# Designing a minibinder for an Inhella thioredoxin domain

The surface this binder covers combines a stretch of helix with neighbouring loops, offering aromatic, aliphatic and charged side chains. It belongs to a thioredoxin domain-containing protein from Inhella, and the sequence may represent just one domain. All structures and outcomes here are predictions, with no binding measurements behind them.

Target sequence: MRKALFLALALALPTLPCSAAEEAFGPQTFQQLQQQVQAPTWLVFSATYCGNCPAVVAGLRRQHAGMPLWLVLTDDGEETHPLPAERRWRFEGHELALRHAVNPQWKGITPYLALLRPGQAPLFALGQPSNAQLQALEKARGKPASK

Starting minibinder, 94 residues: QPRDYYVISAMYDPDDDDVYFSEERYENGKKRQPIPDEVDDYVETRSADGTLVSVDFDRDGVIDATRDLADNTVTVSESARGRFLLKNYYPRLQ

A model of the two together, with the target as the first chain:
Amino acid sequence: MRKALFLALALALPTLPCSAAEEAFGPQTFQQLQQQVQAPTWLVFSATYCGNCPAVVAGLRRQHAGMPLWLVLTDDGEETHPLPAERRWRFEGHELALRHAVNPQWKGITPYLALLRPGQAPLFALGQPSNAQLQALEKARGKPASK
Amino acid sequence: QPRDYYVISAMYDPDDDDVYFSEERYENGKKRQPIPDEVDDYVETRSADGTLVSVDFDRDGVIDATRDLADNTVTVSESARGRFLLKNYYPRLQ
């Protein structure tokens, strides 16, 4: 007696980790991301030696559920525990030149947080979201700020 | 042999006619976060003919690095030797 073929199977691809492939972050990448963003998005610059970056990323994802979070690694180290992000990059080139293309005022301390919004200048903060970033997100959602 | 050192980088931006200096911090051969006091409070001086830009990274009154705008070279001063082991420079590409 012949058993039926079960075909389409064994595409048993483990879903972990669900990290996107890492793209190269070059001198024009930040400007390109600003131009292509379609909704308010966190762009987080991190480093493998950044001790508080995991907590900040987790907080952003918890406090802004459903909002995209994109991650850029600024160093060439190996991540022990990759941070969750919908898109990922790593600096390719000279760190000073790449940071300058993002914001000349950024001195290289991570996490560095860019809030990207379609058609609007990016907002930056070091370490934690700024009041300006939080206000911009409240305004985009149409929620009353007071009351 | 492990030791603490800094790698100095400099970049000229012709759009605002300015030089950006930065330092990468290494501790026991491993890269670490920059120390905010050392990256946020530098003093910049320009020569009278505008061809040299000098920086005091730690505000100790001694010039730590100088960039010659004619050839975009960076020099670490002798008084900063031992704290700043390397120099790098990058012209702004675009």
């Amino acid at each position: 007696m012949r058993k039926a073929l079960f075909l389409a199977l064994a595409l048993a691809l483990p879903t972990l980790p669900c990290s996107a492939a890492e793209e190269a972050f070059g001198p024009q990448t930040f400007q390109q991301l600003q131009q292509q963003v379609q909704a308010p998005t966190w762009l987080v610059f991190s480093a493998t030696y950044c001790g508080n970056c995991p907590a900040v990323v987790a907080g952003l994802r918890r406090q802004h559920a459903g909002m995209p979070l994109w991650l850029v690694l600024t160093d060439d180290g190996e991540e022990t525990h990759p941070l969750p992000a919908e898109r990922r990059w790593r600096f390719e080139g000279h760190e000073l030149a790449l940071r300058h293309a993002v914001n000349p005022q950024w001195k290289g301390i991570t996490p560095y947080l860019a809030l990207l919004r379609p058609g609007q200048a990016p907002l930056f903060a070091l370490g934690q979201p700024s009041n300006a970033q939080l206000q911009a997100l409240e305004k985009a959602r149409g929620k009353p700020a007071s009351k | 042999q492990p030791r603490d050192y800094y790698v100095i980088s400099a970049m000229y931006d012709p759009d605002d006619d300015d030089v950006y200096f930065s330092e990468e911090r290494y501790e026991n051969g491993k890269k670490r976060q920059p120390i905010p006091d050392e990256v946020d409070d530098y003093v910049e001086t320009r020569s009278a003919d505008g061809t040299l830009v000098s920086v005091d990274f730690d505000r100790d009154g001694v010039i730590d690095a100088t960039r010659d705008l004619a050839d975009n070279t960076v020099t670490v001063s002798e008084s900063a030797r031992g704290r700043f082991l390397l120099k790098n420079y990058y012209p702004r590409l675009q």

The target's helix presents Glu95, Leu96, Ala97, Arg99 and His100, while its loops supply Tyr49, Cys50, His94, Pro104 and Lys107 through Thr110. Every mutation is in the binder. Each variant is compared with the baseline, the best design so far, and only a superior variant is carried forward.

## 1. Val39Pro

Q: What does Val39Pro do in the binder's first helix?

A: The variant is far inferior by the score. Val39 rests against target Lys107 and Ile109, whereas the variant has no reliable placement. Proline lacks a backbone NH and may distort the helix supporting those contacts.

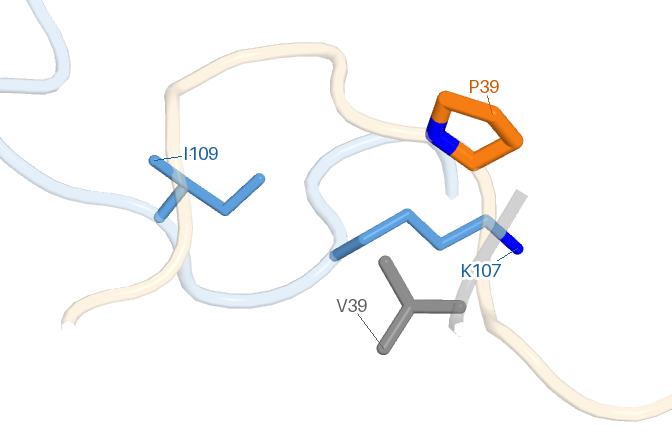
Val39Pro overlaid on the earlier pose near Lys107 and Ile109, with the old side chain gray, the new orange and target residues blue. Throughout, dashed lines are the polar contacts of just the one model drawn; the discussion ignores those that don't recur across predictions.

## 2. Lys31Ile

Q: How does the loop mutation Lys31Ile fare?

A: By the score, it is far inferior. Lys31 lies against target Tyr49 and forms a salt bridge with Glu95. Isoleucine offers neither the reach nor the charge, which probably explains why the variant cannot be docked with confidence.

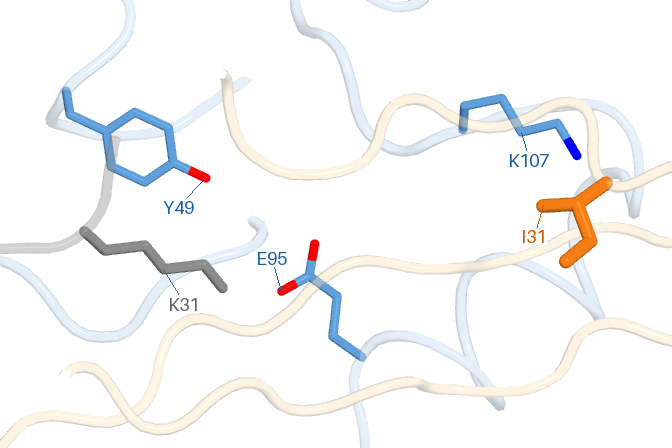
Lys31Ile overlaid on the earlier pose, with target Tyr49, Glu95 and Lys107.

## 3. Met11Tyr/Ser22Glu/Val39Leu/Ser77Arg

Q: What follows from Met11Tyr/Ser22Glu/Val39Leu/Ser77Arg?

A: The result is inferior by the score, and its binding mode is uncertain. In the baseline, Met11 on the first strand meets target Leu96, Ala97 and His100, while Ser22 on the second grazes Leu96 and Arg99. Loop residue Ser77 has no lasting contact. Larger residues at 11, 22 and 39 might crowd the interface, but their effects cannot be separated.

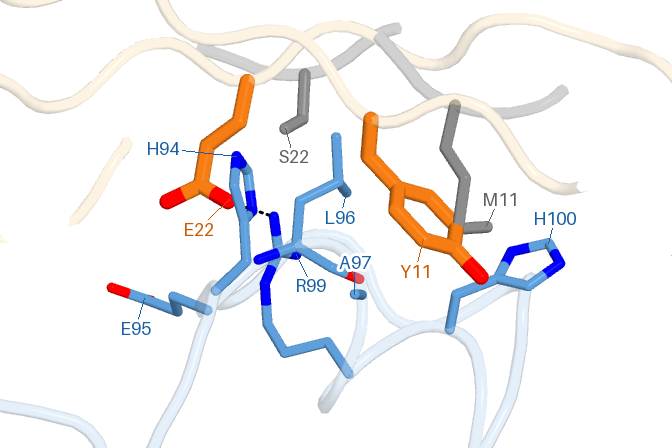
Met11Tyr and Ser22Glu, with target residues His94 to Ala97, Arg99 and His100.

## 4. Glu24His/Lys31Phe/Gln33Leu/Val39Ile

Q: How does Glu24His/Lys31Phe/Gln33Leu/Val39Ile compare?

A: It proves far inferior by the score, with no dependable pose. The mutations remove a like-charge pairing between binder Glu24 and target Glu95, but also Lys31's salt bridge and the hydrogen bonds from loop residue Gln33 to target Thr110. Losing those polar links is a plausible cause.

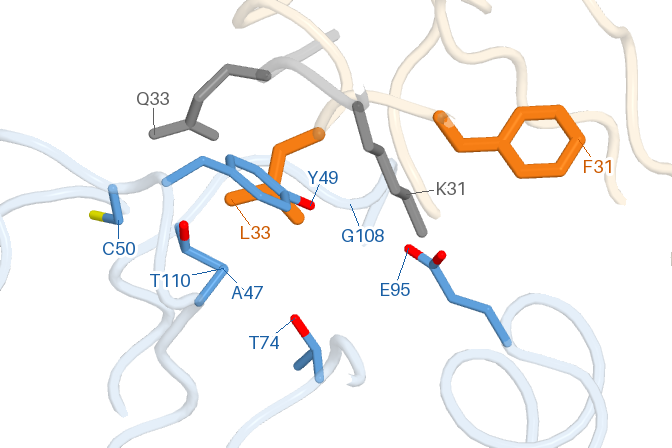
Gln33Leu and Lys31Phe overlaid on the earlier pose, near target Tyr49, Cys50, Glu95 and Thr110.

## 5. Met11Leu/Lys31Arg/Arg92Asn

Q: What comes of Met11Leu/Lys31Arg/Arg92Asn?

A: This variant is superior by the score and becomes the baseline. Leu11 preserves methionine's packing against target Leu96, Ala97 and His100. Arg31 keeps the Glu95 salt bridge and Tyr49 packing, and adds a hydrogen bond to Tyr49. Loop position 92 has no stable contact either way. Arginine's extra bond may help, though no mutation is tested alone.

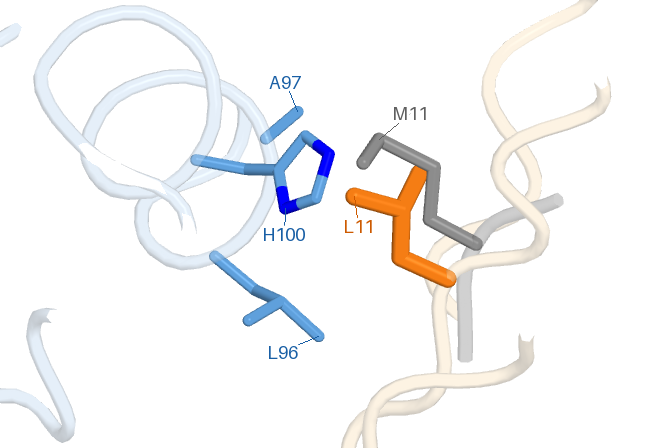
Met11Leu beside target Leu96, Ala97 and His100.

## 6. Arg32Gln

Q: What is the effect of Arg32Gln?

A: The variant is about level by the score and is not kept. Both side chains at this loop position only brush target Tyr49, so the charge appears to matter little in this baseline.

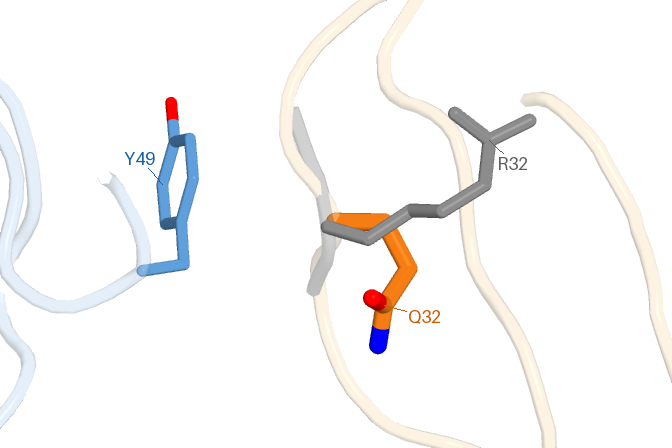
Arg32Gln beside target Tyr49.

## 7. Asp37Glu

Q: How does Asp37Glu perform in the first helix?

A: The score marks it superior, and it joins the baseline. Neither residue touches the target consistently, so contacts do not explain the gain. Glutamate generally suits helices better than aspartate and might steady this one.

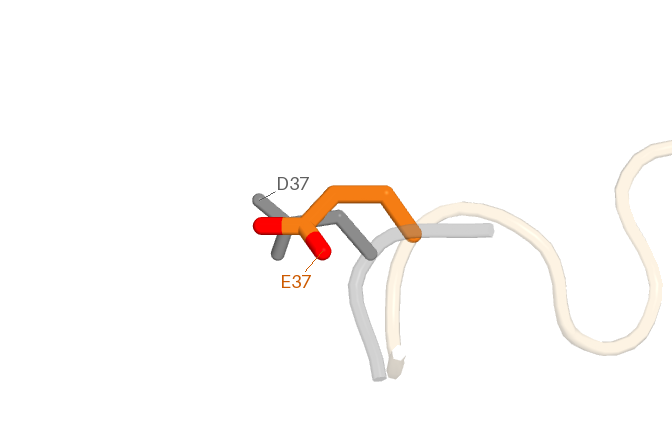
Asp37Glu, with no target residue close enough to draw.

## 8. Ser9Pro/Arg31Leu/Lys87Ser

Q: Where does Ser9Pro/Arg31Leu/Lys87Ser stand?

A: It is far inferior by the score and lacks a trustworthy pose. Ser9 touches target Leu96 from the first strand, which proline could disrupt. Leucine cannot reproduce Arg31's bonds to target Tyr49 and Glu95, echoing Lys31Ile. Loop residue Lys87 has no regular contact to lose.

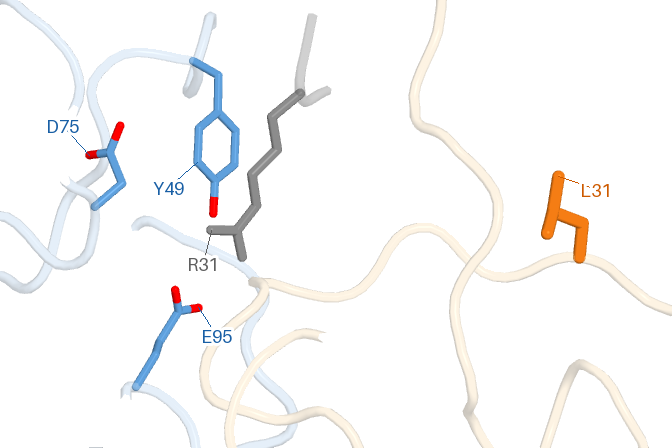
Arg31Leu overlaid on the earlier pose, with target Tyr49, Asp75 and Glu95.

## 9. Glu24Ile

Q: What happens with Glu24Ile on the second strand?

A: A far inferior variant results, by the score. Glu24 sits close to target Glu95, so removing its charge might seem helpful, yet no convincing complex emerges. The contacts leave this unexplained.

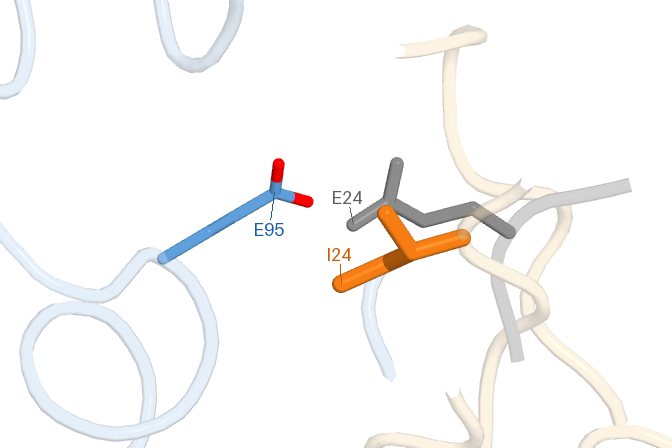
Glu24Ile overlaid on the earlier pose, near target Glu95.

## 10. Arg32Gln

Q: How does Arg32Gln fare on the present baseline?

A: This time it is far inferior by the score. Arg32 merely skims target Tyr49, which does not explain why the variant's placement becomes unreliable. Only Asp37Glu separates this from variant 6, suggesting sensitivity to context or variability in the prediction.

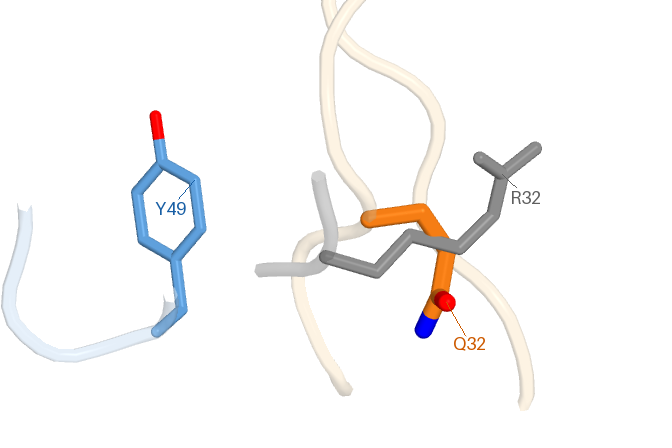
Arg32Gln with target Tyr49.

## 11. Glu24Lys

Q: What does the charge reversal Glu24Lys bring?

A: By the score, the variant is inferior. Lys24 replaces the like-charge pairing with packing and a salt bridge to target Glu95. Binder Ala10 gains a backbone hydrogen bond to His94 and Pro34 meets Ile109, while Ser9 loses Leu96. With isoleucine also inferior, Glu24 may serve the binder itself, perhaps by positioning Arg31.

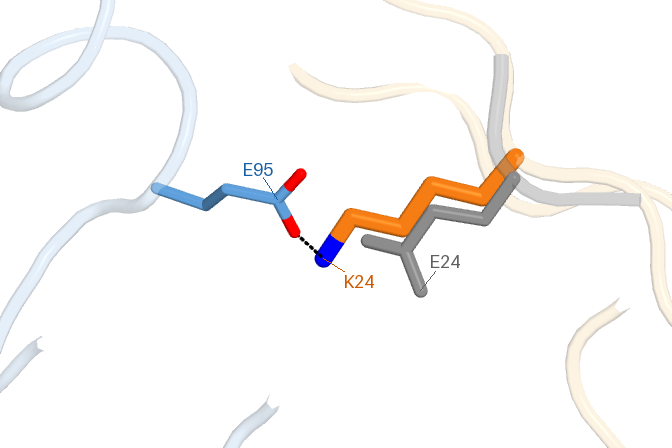
Glu24Lys beside target Glu95.

## 12. Val39Asp

Q: How does Val39Asp turn out?

A: The score rates it far inferior. Asp39 gives up valine's packing on target Ile109 and only grazes Lys107. Gains elsewhere, including a hydrogen bond from binder Ser22 to target Arg99, do not compensate. The site seems to favor a nonpolar side chain on an intact helix, despite the nearby lysine.

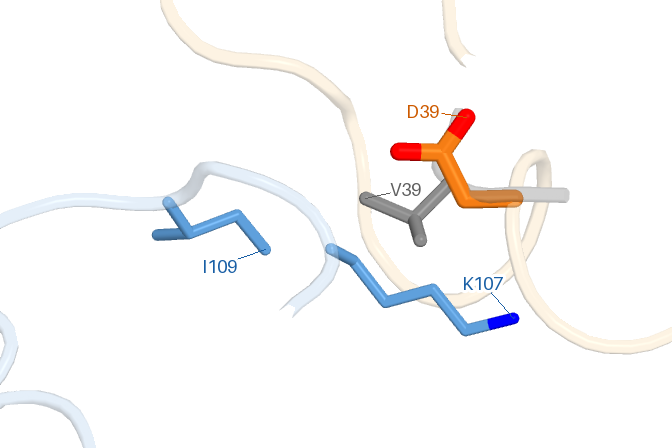
Val39Asp with target Lys107 and Ile109.

## 13. Arg67Tyr

Q: What does Arg67Tyr do on the fifth strand?

A: It is superior by the score and enters the baseline. Neither residue holds a contact with the target. However, binder Tyr20 now meets target Pro104, and binder Tyr90 packs against His94 and hydrogen-bonds to it. The benefit is presumably indirect.

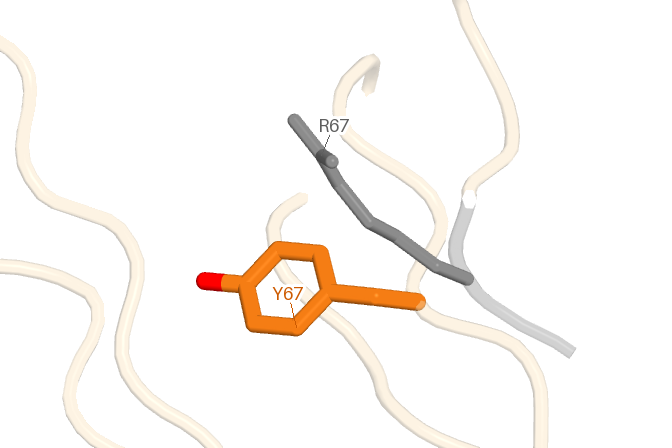
Arg67Tyr, with no target residue near enough to show.

## 14. Ser22Tyr/Gln33Asp/Val39Pro/Val43Thr

Q: What is the outcome of Ser22Tyr/Gln33Asp/Val39Pro/Val43Thr?

A: The combination is far inferior by the score, with no credible docking. Gln33 packs against target Tyr49, Cys50, Ile109 and Thr110 and hydrogen-bonds to Thr110, a reach aspartate may lack. Tyrosine adds bulk at 22, while Val43 on the third strand has no persistent contact. Val39Pro, already damaging alone, could account for the result.

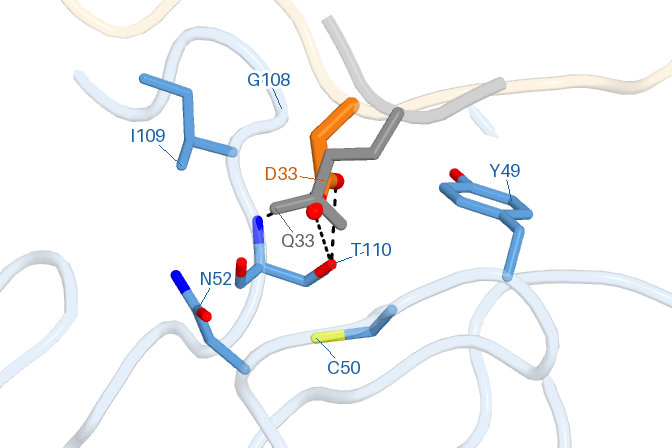
Gln33Asp among target Tyr49, Cys50, Asn52 and Gly108 to Thr110.

## 15. Tyr20His

Q: How does Tyr20His compare on the second strand?

A: Judged by the score, it is far inferior. Tyr20 lies against target His100 and Pro104, whereas the variant's pose is uncertain. Histidine's smaller, more polar ring probably covers that surface less well.

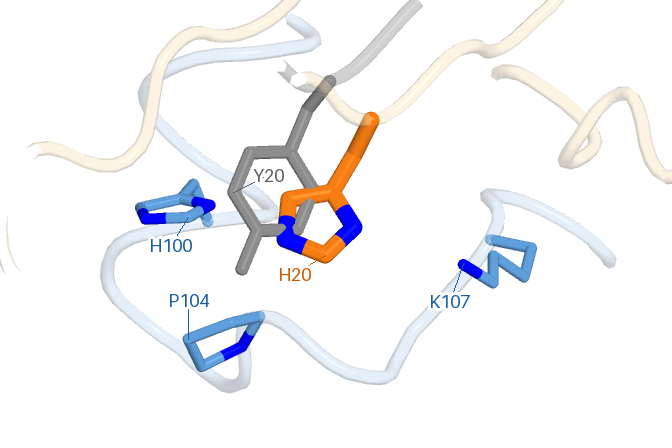
Tyr20His overlaid on the earlier pose, with target His100, Pro104 and Lys107.

## 16. Asp13Gly

Q: What follows from Asp13Gly on the first strand?

A: The variant comes out far inferior by the score. Asp13 packs against target His100 and hydrogen-bonds to it; glycine does neither. Binder Tyr20 also loses Pro104, Tyr90 loses its hydrogen bond to His94, and Leu93 shifts from His100 to Ala97. Asp13 thus appears to help seat the surrounding interface.

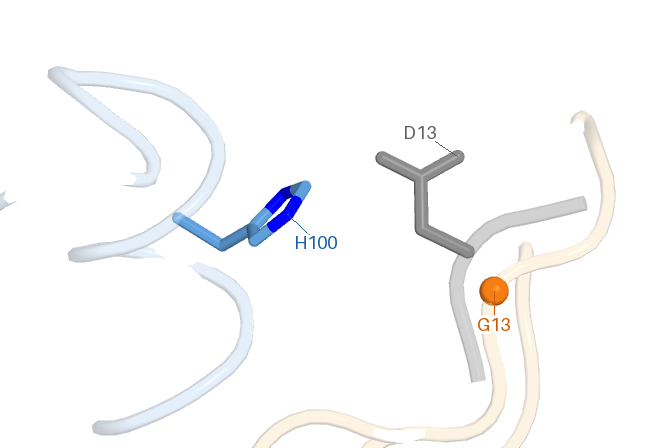
Asp13Gly beside target His100.

## 17. Leu11Tyr/Ser22Gly/Leu93Phe

Q: How does Leu11Tyr/Ser22Gly/Leu93Phe perform?

A: It is inferior by the score. Tyr11 retains leucine's partners, and Gly22 still brushes target Leu96 but no longer Arg99. In a loop, Phe93 trades His100 for target Pro27, His94 and Ala97. Binder Asp13 and Tyr20 lose packing on His100 and Pro104 respectively, and Tyr90 loses its hydrogen bond to His94. The larger rings may displace these neighbours, although no single cause is isolated.

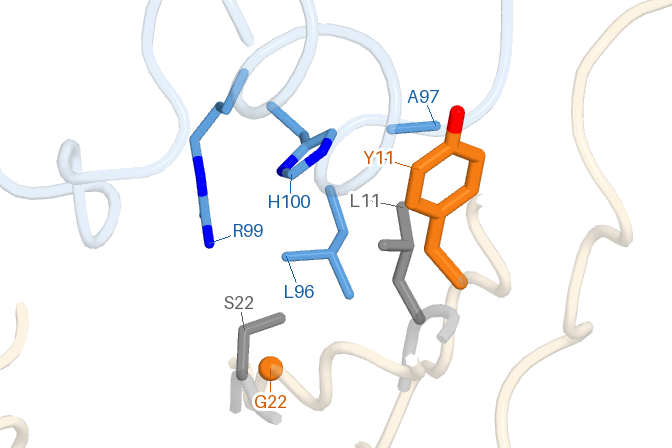
Leu11Tyr and Ser22Gly, with target Leu96, Ala97, Arg99 and His100.

## 18. Glu23Phe/Arg32Gln/Asp60Asn/Pro91Asp

Q: What results from Glu23Phe/Arg32Gln/Asp60Asn/Pro91Asp?

A: The score finds it superior, and all four mutations are kept. Strand position 23 and loop position 60 remain without lasting contacts. Gln32 still skims target Tyr49, and loop residue Asp91 now grazes His94. Binder Pro34 gains packing on Gly108 and Ile109, while Ser9 loses Leu96 and Tyr90 loses Ala97 and its hydrogen bond to His94. These mixed changes offer no clear explanation.

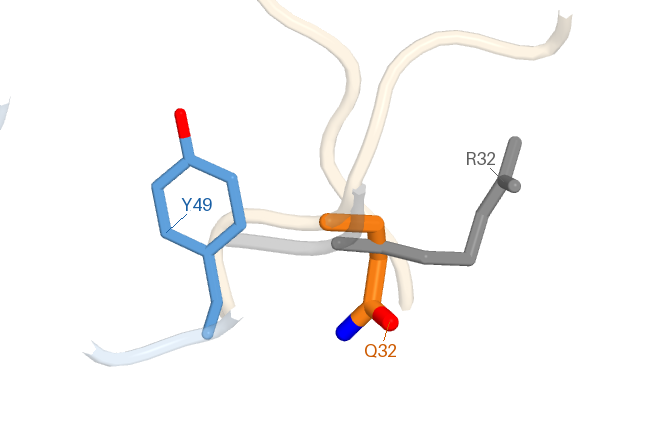
Arg32Gln next to target Tyr49.

## The final design and the target's preferences

Variant 18 is the best overall, far superior to the start by the score, with a confidently predicted interface. It carries Met11Leu/Glu23Phe/Lys31Arg/Arg32Gln/Asp37Glu/Asp60Asn/Arg67Tyr/Pro91Asp/Arg92Asn.

Final sequence: QPRDYYVISALYDPDDDDVYFSFERYENGKRQQPIPEEVDDYVETRSADGTLVSVDFDRNGVIDATYDLADNTVTVSESARGRFLLKNYYDNLQ

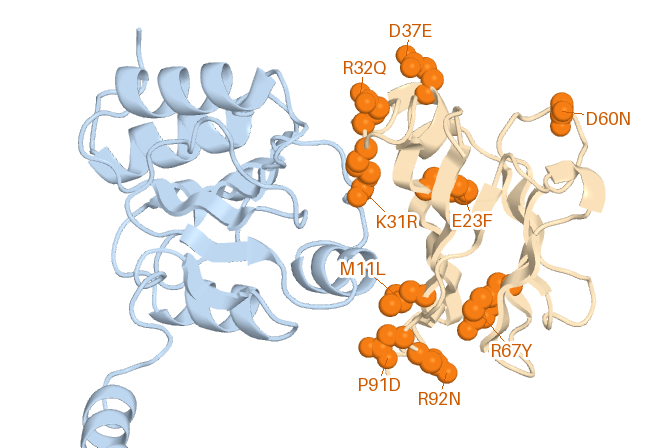
The final complex, with the target pale blue, the binder pale orange and side chains differing from the start as orange spheres.

Against the target's helix, the predictions favor aliphatic Leu11 on Leu96 and His100, a hydrogen-bonding Asp13 at His100, and the aromatic Tyr20 across His100 and Pro104. The binder's small, polar Ser22 hydrogen-bonds to target Arg99, and its Tyr89 makes a backbone hydrogen bond to His94.

Toward the target's loops, they favor a long, positive side chain at binder position 31, with arginine linking Tyr49 and Glu95. Gln33 supplies hydrogen bonds to target Thr110, while Pro34, Pro36 and Val39 provide compact nonpolar cover for Ile109 and its neighbours.

The predictions argue against hydrophobic replacements at 31, proline or aspartate at 39, and shrinking Asp13 or Tyr20. Tyrosine at 11 is also suspect, though tested only in combinations. They favor keeping Glu24 over isoleucine or lysine, even with the target's Glu95 close by.